# Reshaping a minibinder against a T5 Orf172 domain protein

Our target was a bacteriophage T5 Orf172 DNA-binding domain-containing protein from Gammaproteobacteria.

Target sequence: MVNTAQPTSIADIAYGNVYVMTHSFFSDVIKIGCTPNDPIQHAMTLSANTIGDYTLVFSLQCKNPCNVKKQIRQYLHAKAYVNEFYQVPAEVAERLLKREALRIPMLIDV

Starting binder sequence: MSFEEKLENPFKKVEEKASSPERKKALKALADLLIELSKSKNKKEAKEIYKEFKKELLEIIDKDDEFLKDDIELFDVFFKKYIQ

Here is the predicted structure of the unmutated complex.
């Protein structure tokens, strides 16, 4: 049974996922978001409840994933369309997310 | 795939899985508006019409609907990419 996670305020997610998704409307626009939920399930929930289809390209489980999303947004601000959507290739976003994970050893600090 | 065909295909999927008649009606209205605005030669006027229409639509829909927020953002991207 698919668990329909409620849309929640994601500002204070202590542990979860930052993700990159593509959307069927566009070949060159991606969504970068954060979720406390499984990213594959999150893409399915979005696709079932919004227009078009989302496809998960990359995700990273980390501490404070919405902060990671905000850091990436600051770097990509000139490429941002609306809020969480960017005119950036998915491969570029994946590299940026991996780089941020290497800078912030999220699970080493106790 | 044509601009109109792209908008129609995503709308078809929402229609097939319709969870709310009000949401379906709102999304169709926005899709129809975007198609009309894509034919406009006056980009400044198109931007004002789009902003006004969204404002009116959002006043009658639950603003805390996260899925509606996402749909509106997708239409905003579409407007900026293909119309503005």
């Amino acid at each position: 049974m698919v668990n329909t996670a409620q849309p929640t305020s994601i500002a204070d997610i202590a542990y979860g996922n930052v993700y990159v998704m593509t959307h069927s409307f566009f070949s060159d626009v991606i969504k970068i978001g954060c979720t406390p939920n499984d990213p594959i399930q999150h893409a399915m929930t979005l696709s079932a409840n919004t227009i078009g289809d989302y496809t998960l390209v990359f995700s990273l489980q980390c501490k404070n994933p919405c902060n990671v999303k905000k850091q990436i947004r600051q770097y990509l601000h000139a490429k941002a369309y609306v809020n969480e959507f960017y005119q950036v290739p998915a491969e570029v976003a994946e590299r940026l997310l991996k780089r941020e994970a290497l800078r912030i050893p999220m699970l080493i600090d106790v | 795939m044509s601009f109109e065909e792209k908008l129609e295909n995503p709308f078809k999927k929402v229609e097939e899985k319709a969870s709310s008649p009000e949401r379906k009606k709102a999304l169709k209205a926005l899709a129809d508006l975007l198609i009309e605005l894509s034919k406009s030669k006056n980009k400044k006027e198109a931007k004002e019409i789009y902003k006004e229409f969204k404002k009116e639509l959002l006043e009658i829909i639950d603003k805390d609907d996260e899925f509606l927020k996402d749909d509106i953002e997708l239409f905003d991207v579409f407007f900026k990419k293909y119309i503005q």

Every structure and outcome here was predicted by computation, and none has been checked at the bench.

## 1. Pro10Trp + Phe67Gln + Leu74Val + Tyr82Val

We begin with Pro10Trp + Phe67Gln + Leu74Val + Tyr82Val in the binder, and predicted binding went down. Phe67, on the binder's fourth helix, had covered the target's Thr45, Leu46, Asn49 and Thr50, whereas polar glutamine reached only Asn49. Val74 lost the target's Phe85 while finding other neighbours, and Val82 let go of its Phe26. On the first helix, Trp10 exchanged the target's Phe25 for Thr50. Lost aromatic packing may have mattered, but we cannot separate the replacements. The starting design remained the current lead.

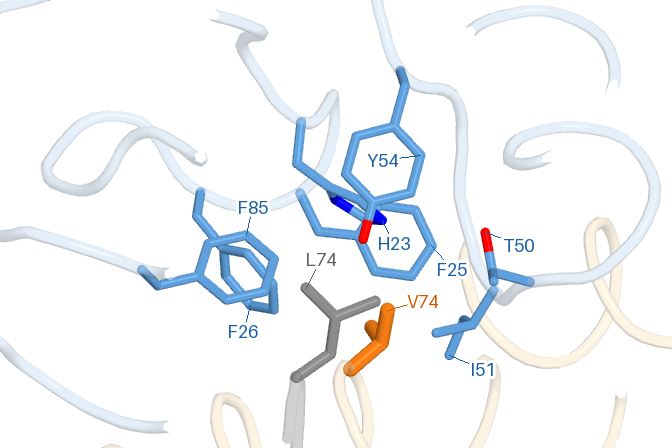
Leu74Val near the target's His23, Phe26, Ile51 and Phe85, with the old side chain gray, the new one orange and target residues blue. Each close-up shows one of several predicted models, with close polar atoms joined by dashes; the description keeps to bonds found in a majority of the models.

## 2. Lys13Asp

The binder was next altered by Lys13Asp, and its predicted grip stayed about as it was. Lys13, on the first helix, had formed a salt bridge with the target's Asp53, which a negative aspartate could not do. Apparently that bridge was dispensable here, or small gains elsewhere made up for it. We kept lysine.

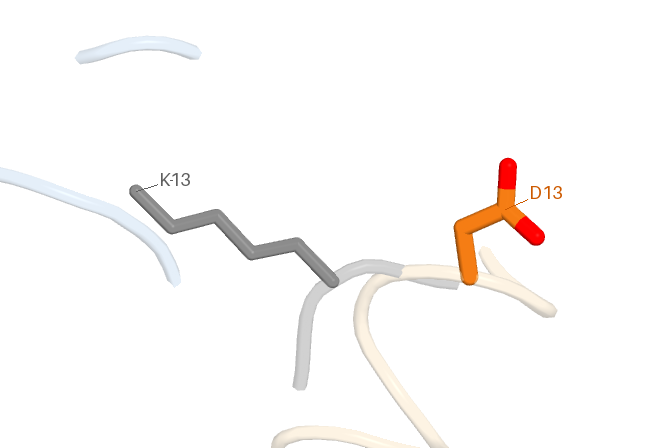
Lys13Asp, with no target residue near enough to draw.

## 3. Val14Thr + Phe67Arg + Phe75Trp + Phe78Ile

Carrying Val14Thr + Phe67Arg + Phe75Trp + Phe78Ile, the modelled complex appeared far less stable than with the current lead. No reliable binding arrangement emerged, so we know only the old contacts. The binder's Val14 and Phe75 had rested on the target's Ile51, and Phe78 on its Phe25 and Phe26. Changing these while putting a charge at position 67 plausibly disturbed too much nonpolar packing.

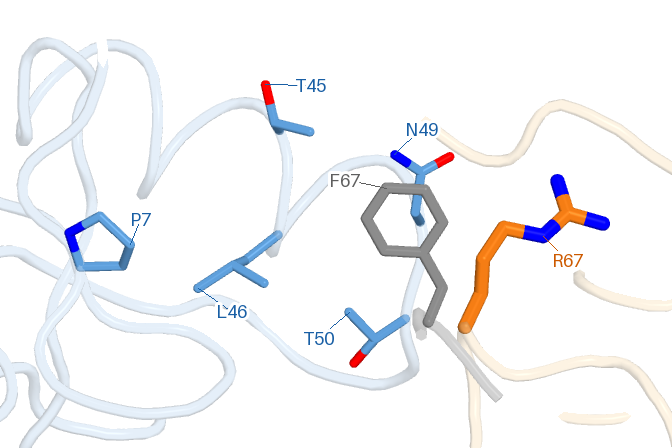
Phe67Arg beside the target's Thr45, Leu46, Asn49 and Thr50.

## 4. Lys13Arg + Leu27Arg + Phe67Asp + Asp71Phe

In simulations, the Lys13Arg + Leu27Arg + Phe67Asp + Asp71Phe mutant bound much less favorably than the current lead. Again its placement was uncertain. The binder's Asp71 had hydrogen-bonded to the backbone of the target's Ile51, something a phenylalanine side chain cannot do. New charges at nonpolar positions 27 and 67 could also have hurt.

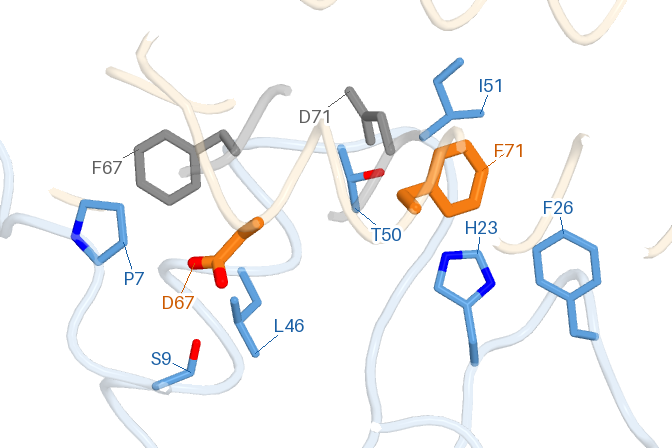
Asp71Phe and Phe67Asp near the target's Leu46, Thr50 and Ile51.

## 5. Lys6Arg

The Lys6Arg mutant was predicted to keep roughly the affinity of the current lead. Lysine, early in the binder's first helix, had no lasting contact, while arginine lay against the target's Phe25. Its flat charged group can suit an aromatic ring, but the contact brought no clear benefit, and we kept lysine.

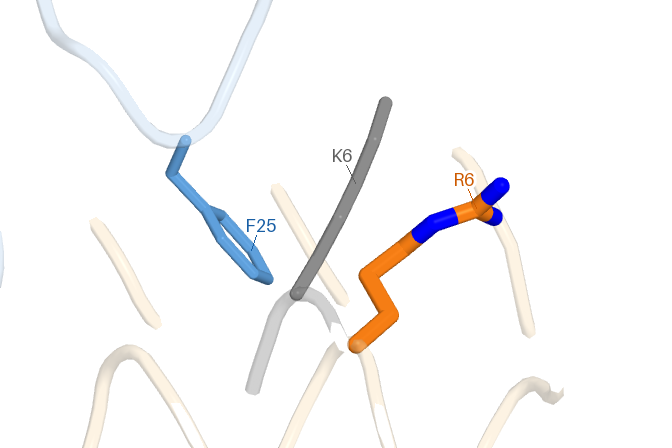
Lys6Arg beside the target's Phe25.

## 6. Ala29Leu

Ala29Leu was predicted to be beneficial for binding, and this mutant became the current lead. Notice that neither residue, on the binder's second helix, held a steady contact with the target. Elsewhere, the binder's Leu74 gained the target's Phe25 and Phe26, while its Pro10 and Val14 lost contacts. Leucine may have adjusted how the helices sat together, though the contacts do not establish that.

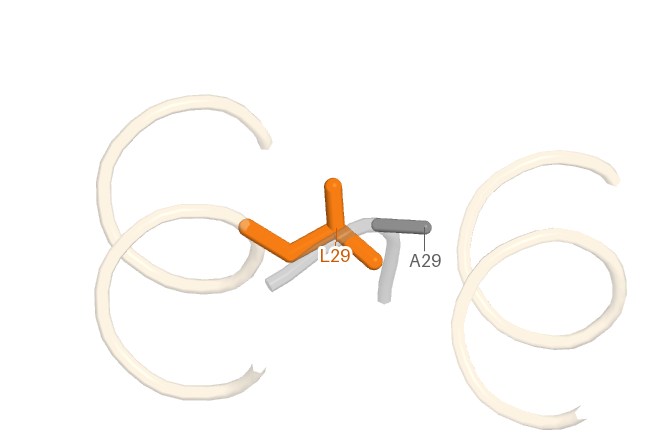
Ala29Leu, with no target residue within drawing range.

## 7. Lys6Arg

Now take Lys6Arg on the new lead: the direction of predicted binding was downward. Where lysine had made no steady contact, arginine only grazed the target's Phe25, and the binder's Arg23 slipped off the target's Ile51. The replacement's effect seemed to depend on its surroundings, and we left it behind.

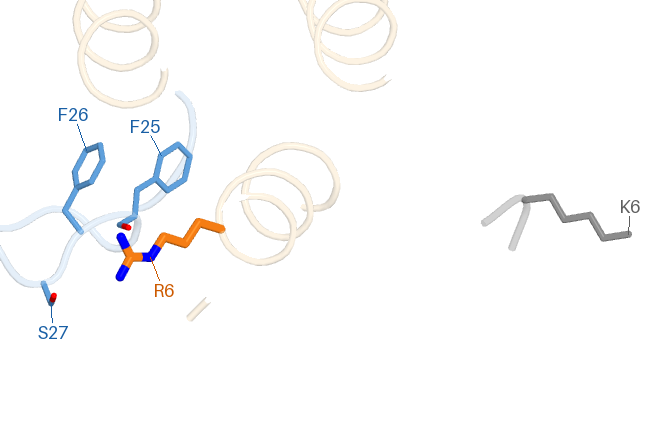
Lys6Arg near the target's Phe25, Phe26 and Ser27.

## 8. Leu30Lys + Asp71Glu + Phe78Tyr + Lys81Ala

With Leu30Lys + Asp71Glu + Phe78Tyr + Lys81Ala, the binder's predicted grip loosened greatly. We had no trustworthy complex to inspect. In the current lead, Leu30 and Phe78 had met the target's Phe25 and Phe26 respectively, and Lys81 had paired with its Asp28. Adding polarity beside those rings, removing the charge partner or lengthening Asp71 could each have contributed.

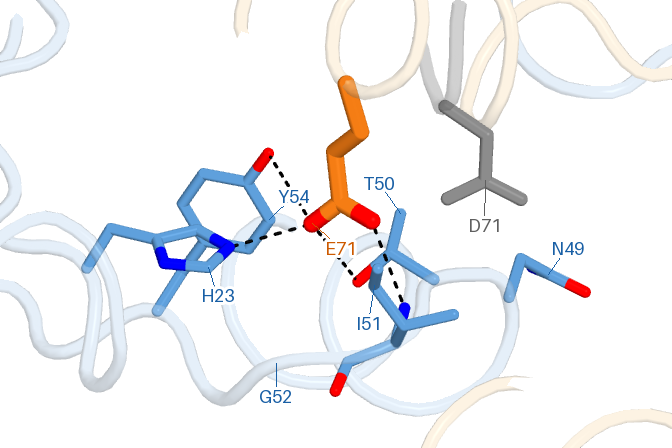
Asp71Glu near the target's Thr50, Ile51 and Gly52.

## 9. Leu7Val + Pro10Ala + Asp76Glu + Val77Leu

Carrying Leu7Val + Pro10Ala + Asp76Glu + Val77Leu, the computed complex appeared more stable, and all four replacements entered the current lead. The binder settled into a shifted position. On its first helix, Val7 and Ala10 met the target's Phe25, where their predecessors had made no steady contact.

On the fourth helix, Glu76 stayed against the target's Val82. Leu77 gave up the target's Phe26, kept Tyr81, Val82 and Phe85, and added Val29, Ala80 and Tyr86. Leucine's longer reach may have suited these largely nonpolar strands, and alanine generally suits a helix better than proline, but the credit belongs to the set.

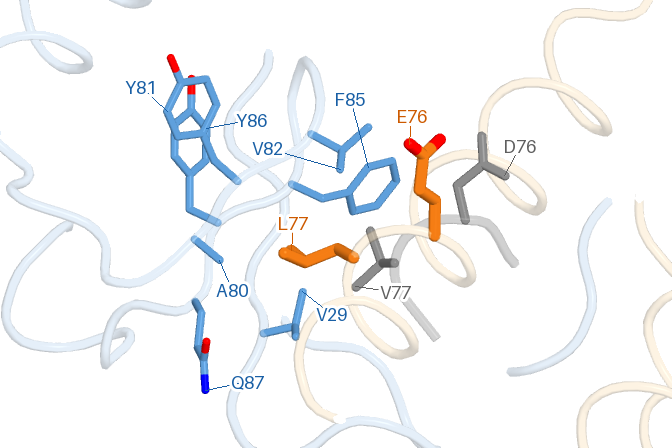
Val77Leu and Asp76Glu against the target's Val29, Tyr81, Val82, Phe85 and Tyr86.

## 10. Leu34Ile

In the modelled complex, the Leu34Ile mutant bound less favorably than the current lead. Leu34, on the binder's second helix, had touched the target's Phe26, and isoleucine did not hold that contact. Branching closer to the backbone may have put the ring out of reach in this setting. Leucine stayed.

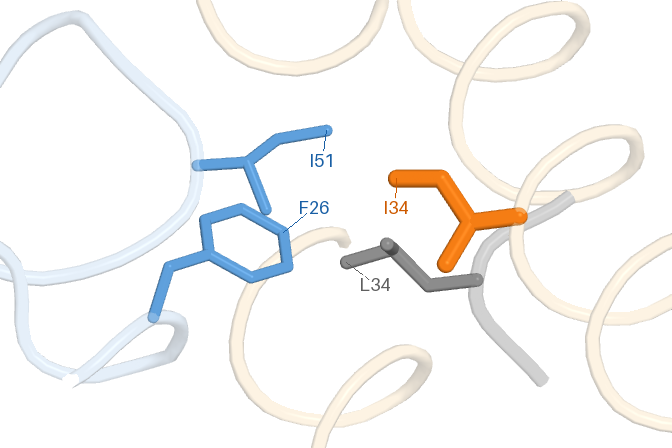
Leu34Ile near the target's Phe26 and Ile51.

## 11. Lys6Phe

The Lys6Phe mutant was predicted to lose a great deal of affinity. By now the binder's Lys6 lay against the target's Phe25, and phenylalanine reached Ile51 as well. But the binder's Val7 lost the target's Phe25, and Val14 lost its Asn49 and Thr50. The rigid ring may have won its contact by displacing the rest of the first helix.

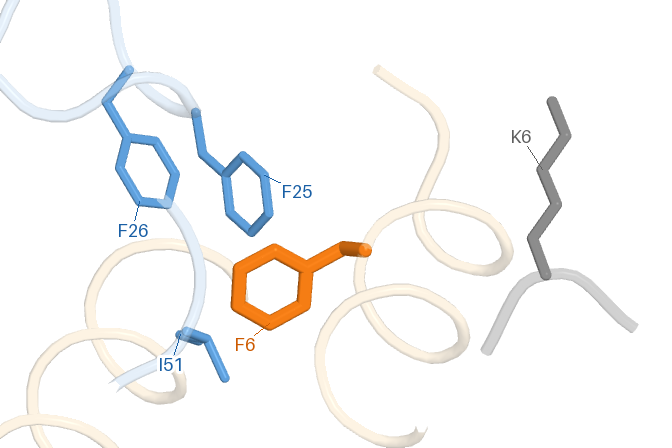
Lys6Phe beside the target's Phe25, Phe26 and Ile51.

## 12. Glu76Leu

Glu76Leu was likely, by the predictions, to be strongly detrimental to binding. Both side chains touched the target's Val82, so the local packing does not explain it. Farther away, the binder's Lys13 lost hydrogen bonds to the backbone of the target's Ser47 and Gly52. Perhaps an acid at position 76 helped the binder sit properly, despite its nonpolar neighbour.

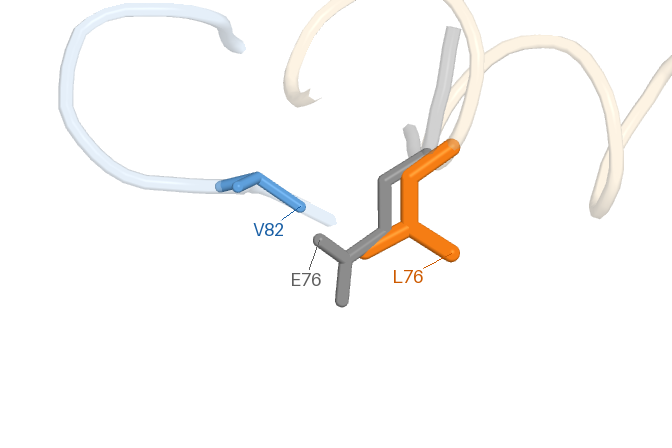
Glu76Leu next to the target's Val82.

## 13. Leu27Ile

For Leu27Ile, predicted binding moved downward. Leucine, on the binder's second helix, had just brushed the target's Ile51, whereas isoleucine pressed against its Asn49 and Thr50. Meanwhile the binder's Val14 lost the target's Asn49, and Lys13 lost its backbone hydrogen bonds. The new packing may have come at the first helix's expense, and we kept leucine.

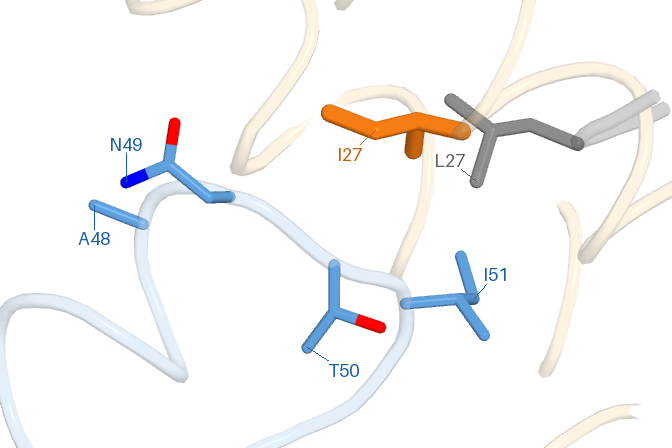
Leu27Ile near the target's Asn49, Thr50 and Ile51.

## 14. Glu36Lys

The binder was then altered by Glu36Lys, which tightened its predicted grip and gave us a new current lead. Neither side chain, on the second helix, steadily touched the target, and the binder's Lys13 and Lys80 each lost a hydrogen bond to the target's backbone. The contacts therefore offer no explanation. Reversing the charge may have helped through longer-range electrostatics or interactions within the binder.

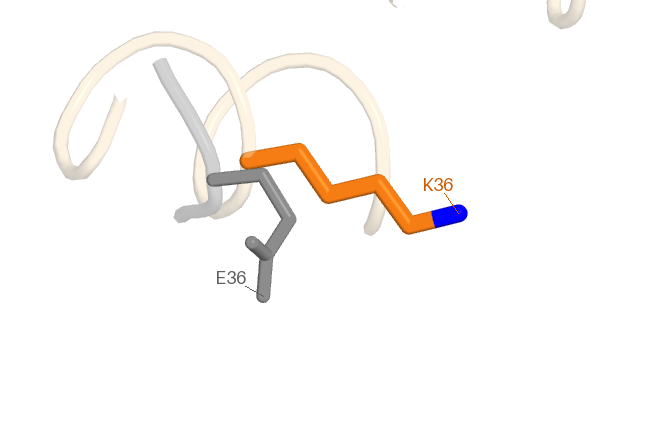
Glu36Lys, with no target residue close enough to show.

## 15. Leu34Ile

Carrying Leu34Ile, the modelled complex appeared about as stable as with the current lead. This time isoleucine preserved leucine's contact with the target's Phe26. Taken with the earlier attempt, that suggests reaching the ring mattered more than which isomer reached it. Leucine was retained.

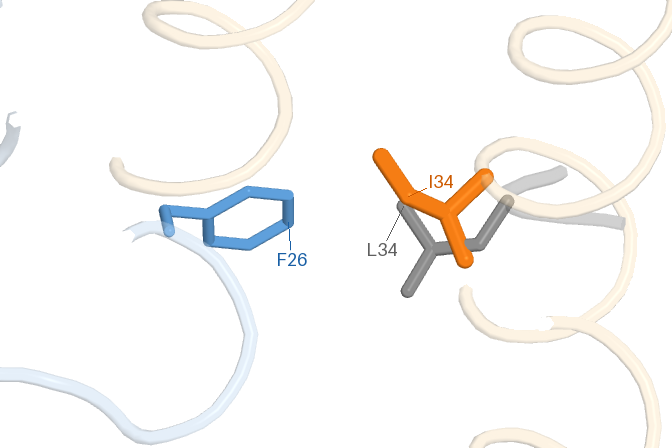
Leu34Ile beside the target's Phe26.

## 16. Arg23Val + Phe67Leu + Asp71Asn + Glu73Ala

In simulations, the Arg23Val + Phe67Leu + Asp71Asn + Glu73Ala mutant bound far less favorably than the current lead. Val23 could not reproduce arginine's hydrogen bond to the backbone of the target's Asn49, and Ala73 lost glutamate's bond to its Asn83. Asn71 traded the target's Ile51 backbone for bonds to Asn49 and Thr50, while Leu67 kept only Asn49. The new bonds apparently could not offset the combined losses.

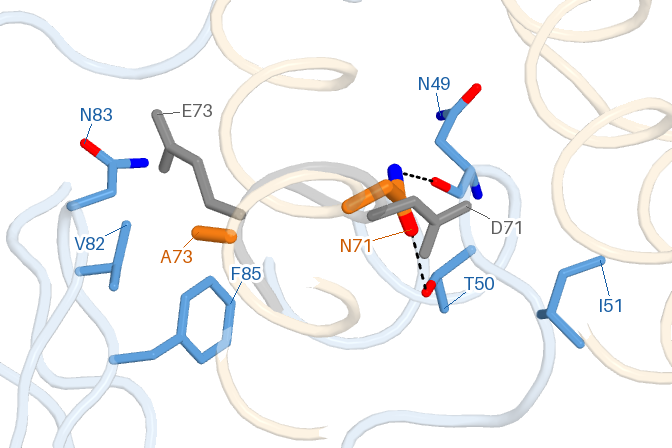
Glu73Ala and Asp71Asn with the target's Asn49, Thr50, Ile51, Asn83 and Phe85.

## 17. Lys69Asn + Asp70Trp + Glu73Leu + Leu77Phe

The Lys69Asn + Asp70Trp + Glu73Leu + Leu77Phe mutant was expected to lose much of the current lead's affinity. The binder moved, and none of these fourth-helix positions held a steady contact. Gone were Asp70's salt bridge with the target's Lys31, Glu73's bond to its Asn83, and all of Leu77's packing. Bulky nonpolar groups probably fitted poorly on a face that also needed polar partners.

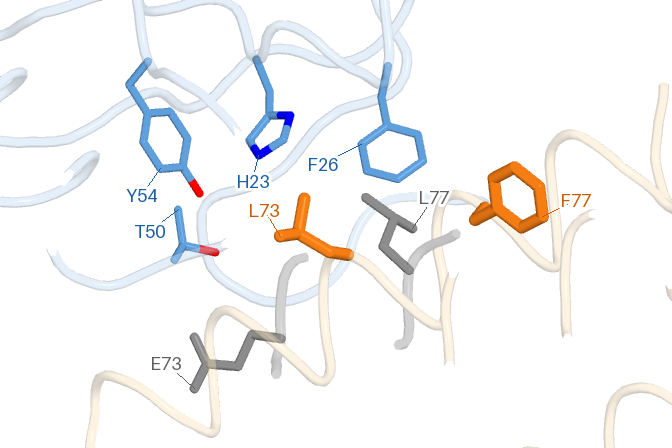
Leu77Phe and Glu73Leu, shown with the target's His23, Phe26, Thr50 and Tyr54.

## 18. Leu30Tyr + Phe67Leu + Glu76Leu + Lys81Tyr

Leu30Tyr + Phe67Leu + Glu76Leu + Lys81Tyr was predicted to be very detrimental to binding. In a shifted complex, Tyr30 made fuller contact with the target's Ile51, but Leu67 again reached only its Asn49. Leu76 left the target's Val82, and Tyr81 lost lysine's salt bridge with its Asp28. Glu76Leu had been costly alone, so we cannot assume the others were to blame.

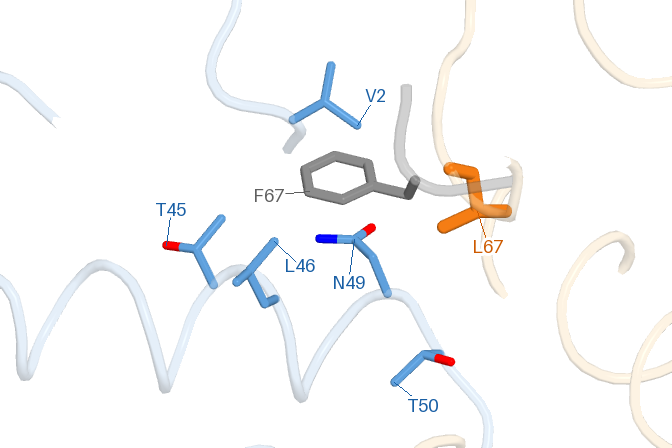
Phe67Leu near the target's Thr45, Leu46, Asn49 and Thr50.

## 19. Arg23Ser + Asp70Glu + Leu74Asn + Leu77Glu

With Arg23Ser + Asp70Glu + Leu74Asn + Leu77Glu, predicted binding fell steeply. The binder could not be placed with confidence. Its Leu74 had rested on the target's His23, Phe26 and Phe85, with Leu77 on the neighbouring strand surface. Burying an amide and an acid there would probably be costly, although the changes to Arg23 and Asp70 may have contributed too.

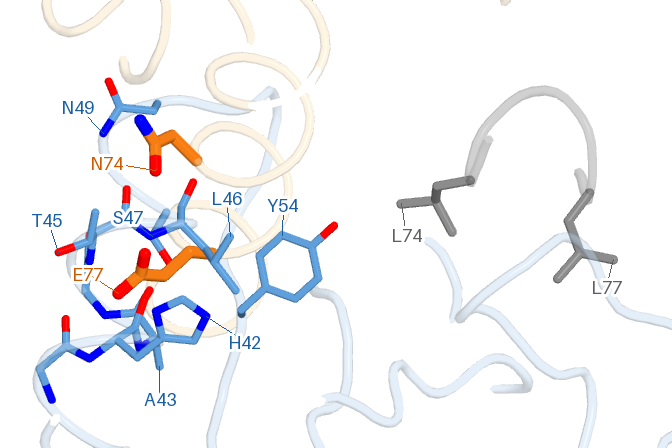
Leu77Glu and Leu74Asn, shown with the target's Thr45, Leu46, Asn49 and Tyr54.

## What this target wants from a binder

The best design was mutant 14, carrying Leu7Val + Pro10Ala + Ala29Leu + Glu36Lys + Asp76Glu + Val77Leu. It was predicted to bind far better than the start, with a confidently modelled interface.

Final binder sequence: MSFEEKVENAFKKVEEKASSPERKKALKLLADLLIKLSKSKNKKEAKEIYKEFKKELLEIIDKDDEFLKDDIELFELFFKKYIQ

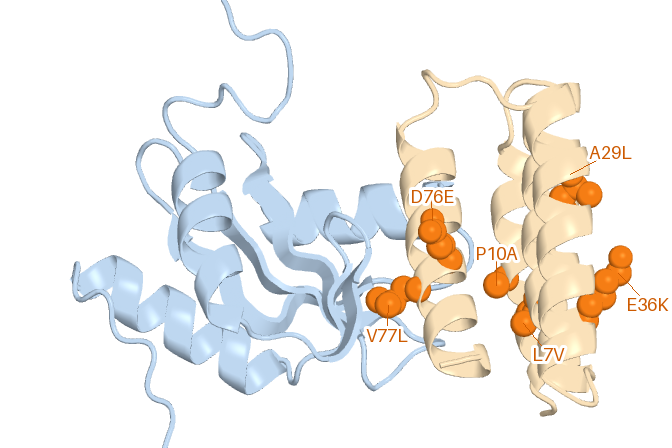
The final complex, with the target pale blue, the binder pale orange and side chains that differ from the start as orange spheres.

The predictions favored a fourth helix with a nonpolar face. The binder's Phe67 covered the target's Thr45, Leu46, Asn49 and Thr50; Leu74 and Leu77 covered the surface around its Phe85; and Phe75 and Phe78 met its Phe26. Compact Val7 and Ala10 sat against the target's Phe25, with Leu27 on its Ile51 and Leu34 on its Phe26.

Around that face, the favored designs kept polar partners: the binder's Asp70 for the target's Lys31, Glu73 for its Asn83, Lys81 for its Asp28, and Arg23 and Asp71 for its backbone at Asn49 and Ile51. Most of these assignments rest on grouped replacements, so individual importance remains uncertain. Single replacements supported glutamate over leucine at binder position 76 and, away from the interface, Leu29 and Lys36.

The predictions discouraged phenylalanine at binder position 6, isoleucine at 27, and combinations that removed Phe67, made the central leucines polar, or swapped the charged partners for bulky nonpolar groups. Above all, an extra contact was no guarantee of better predicted binding, especially when contacts elsewhere gave way.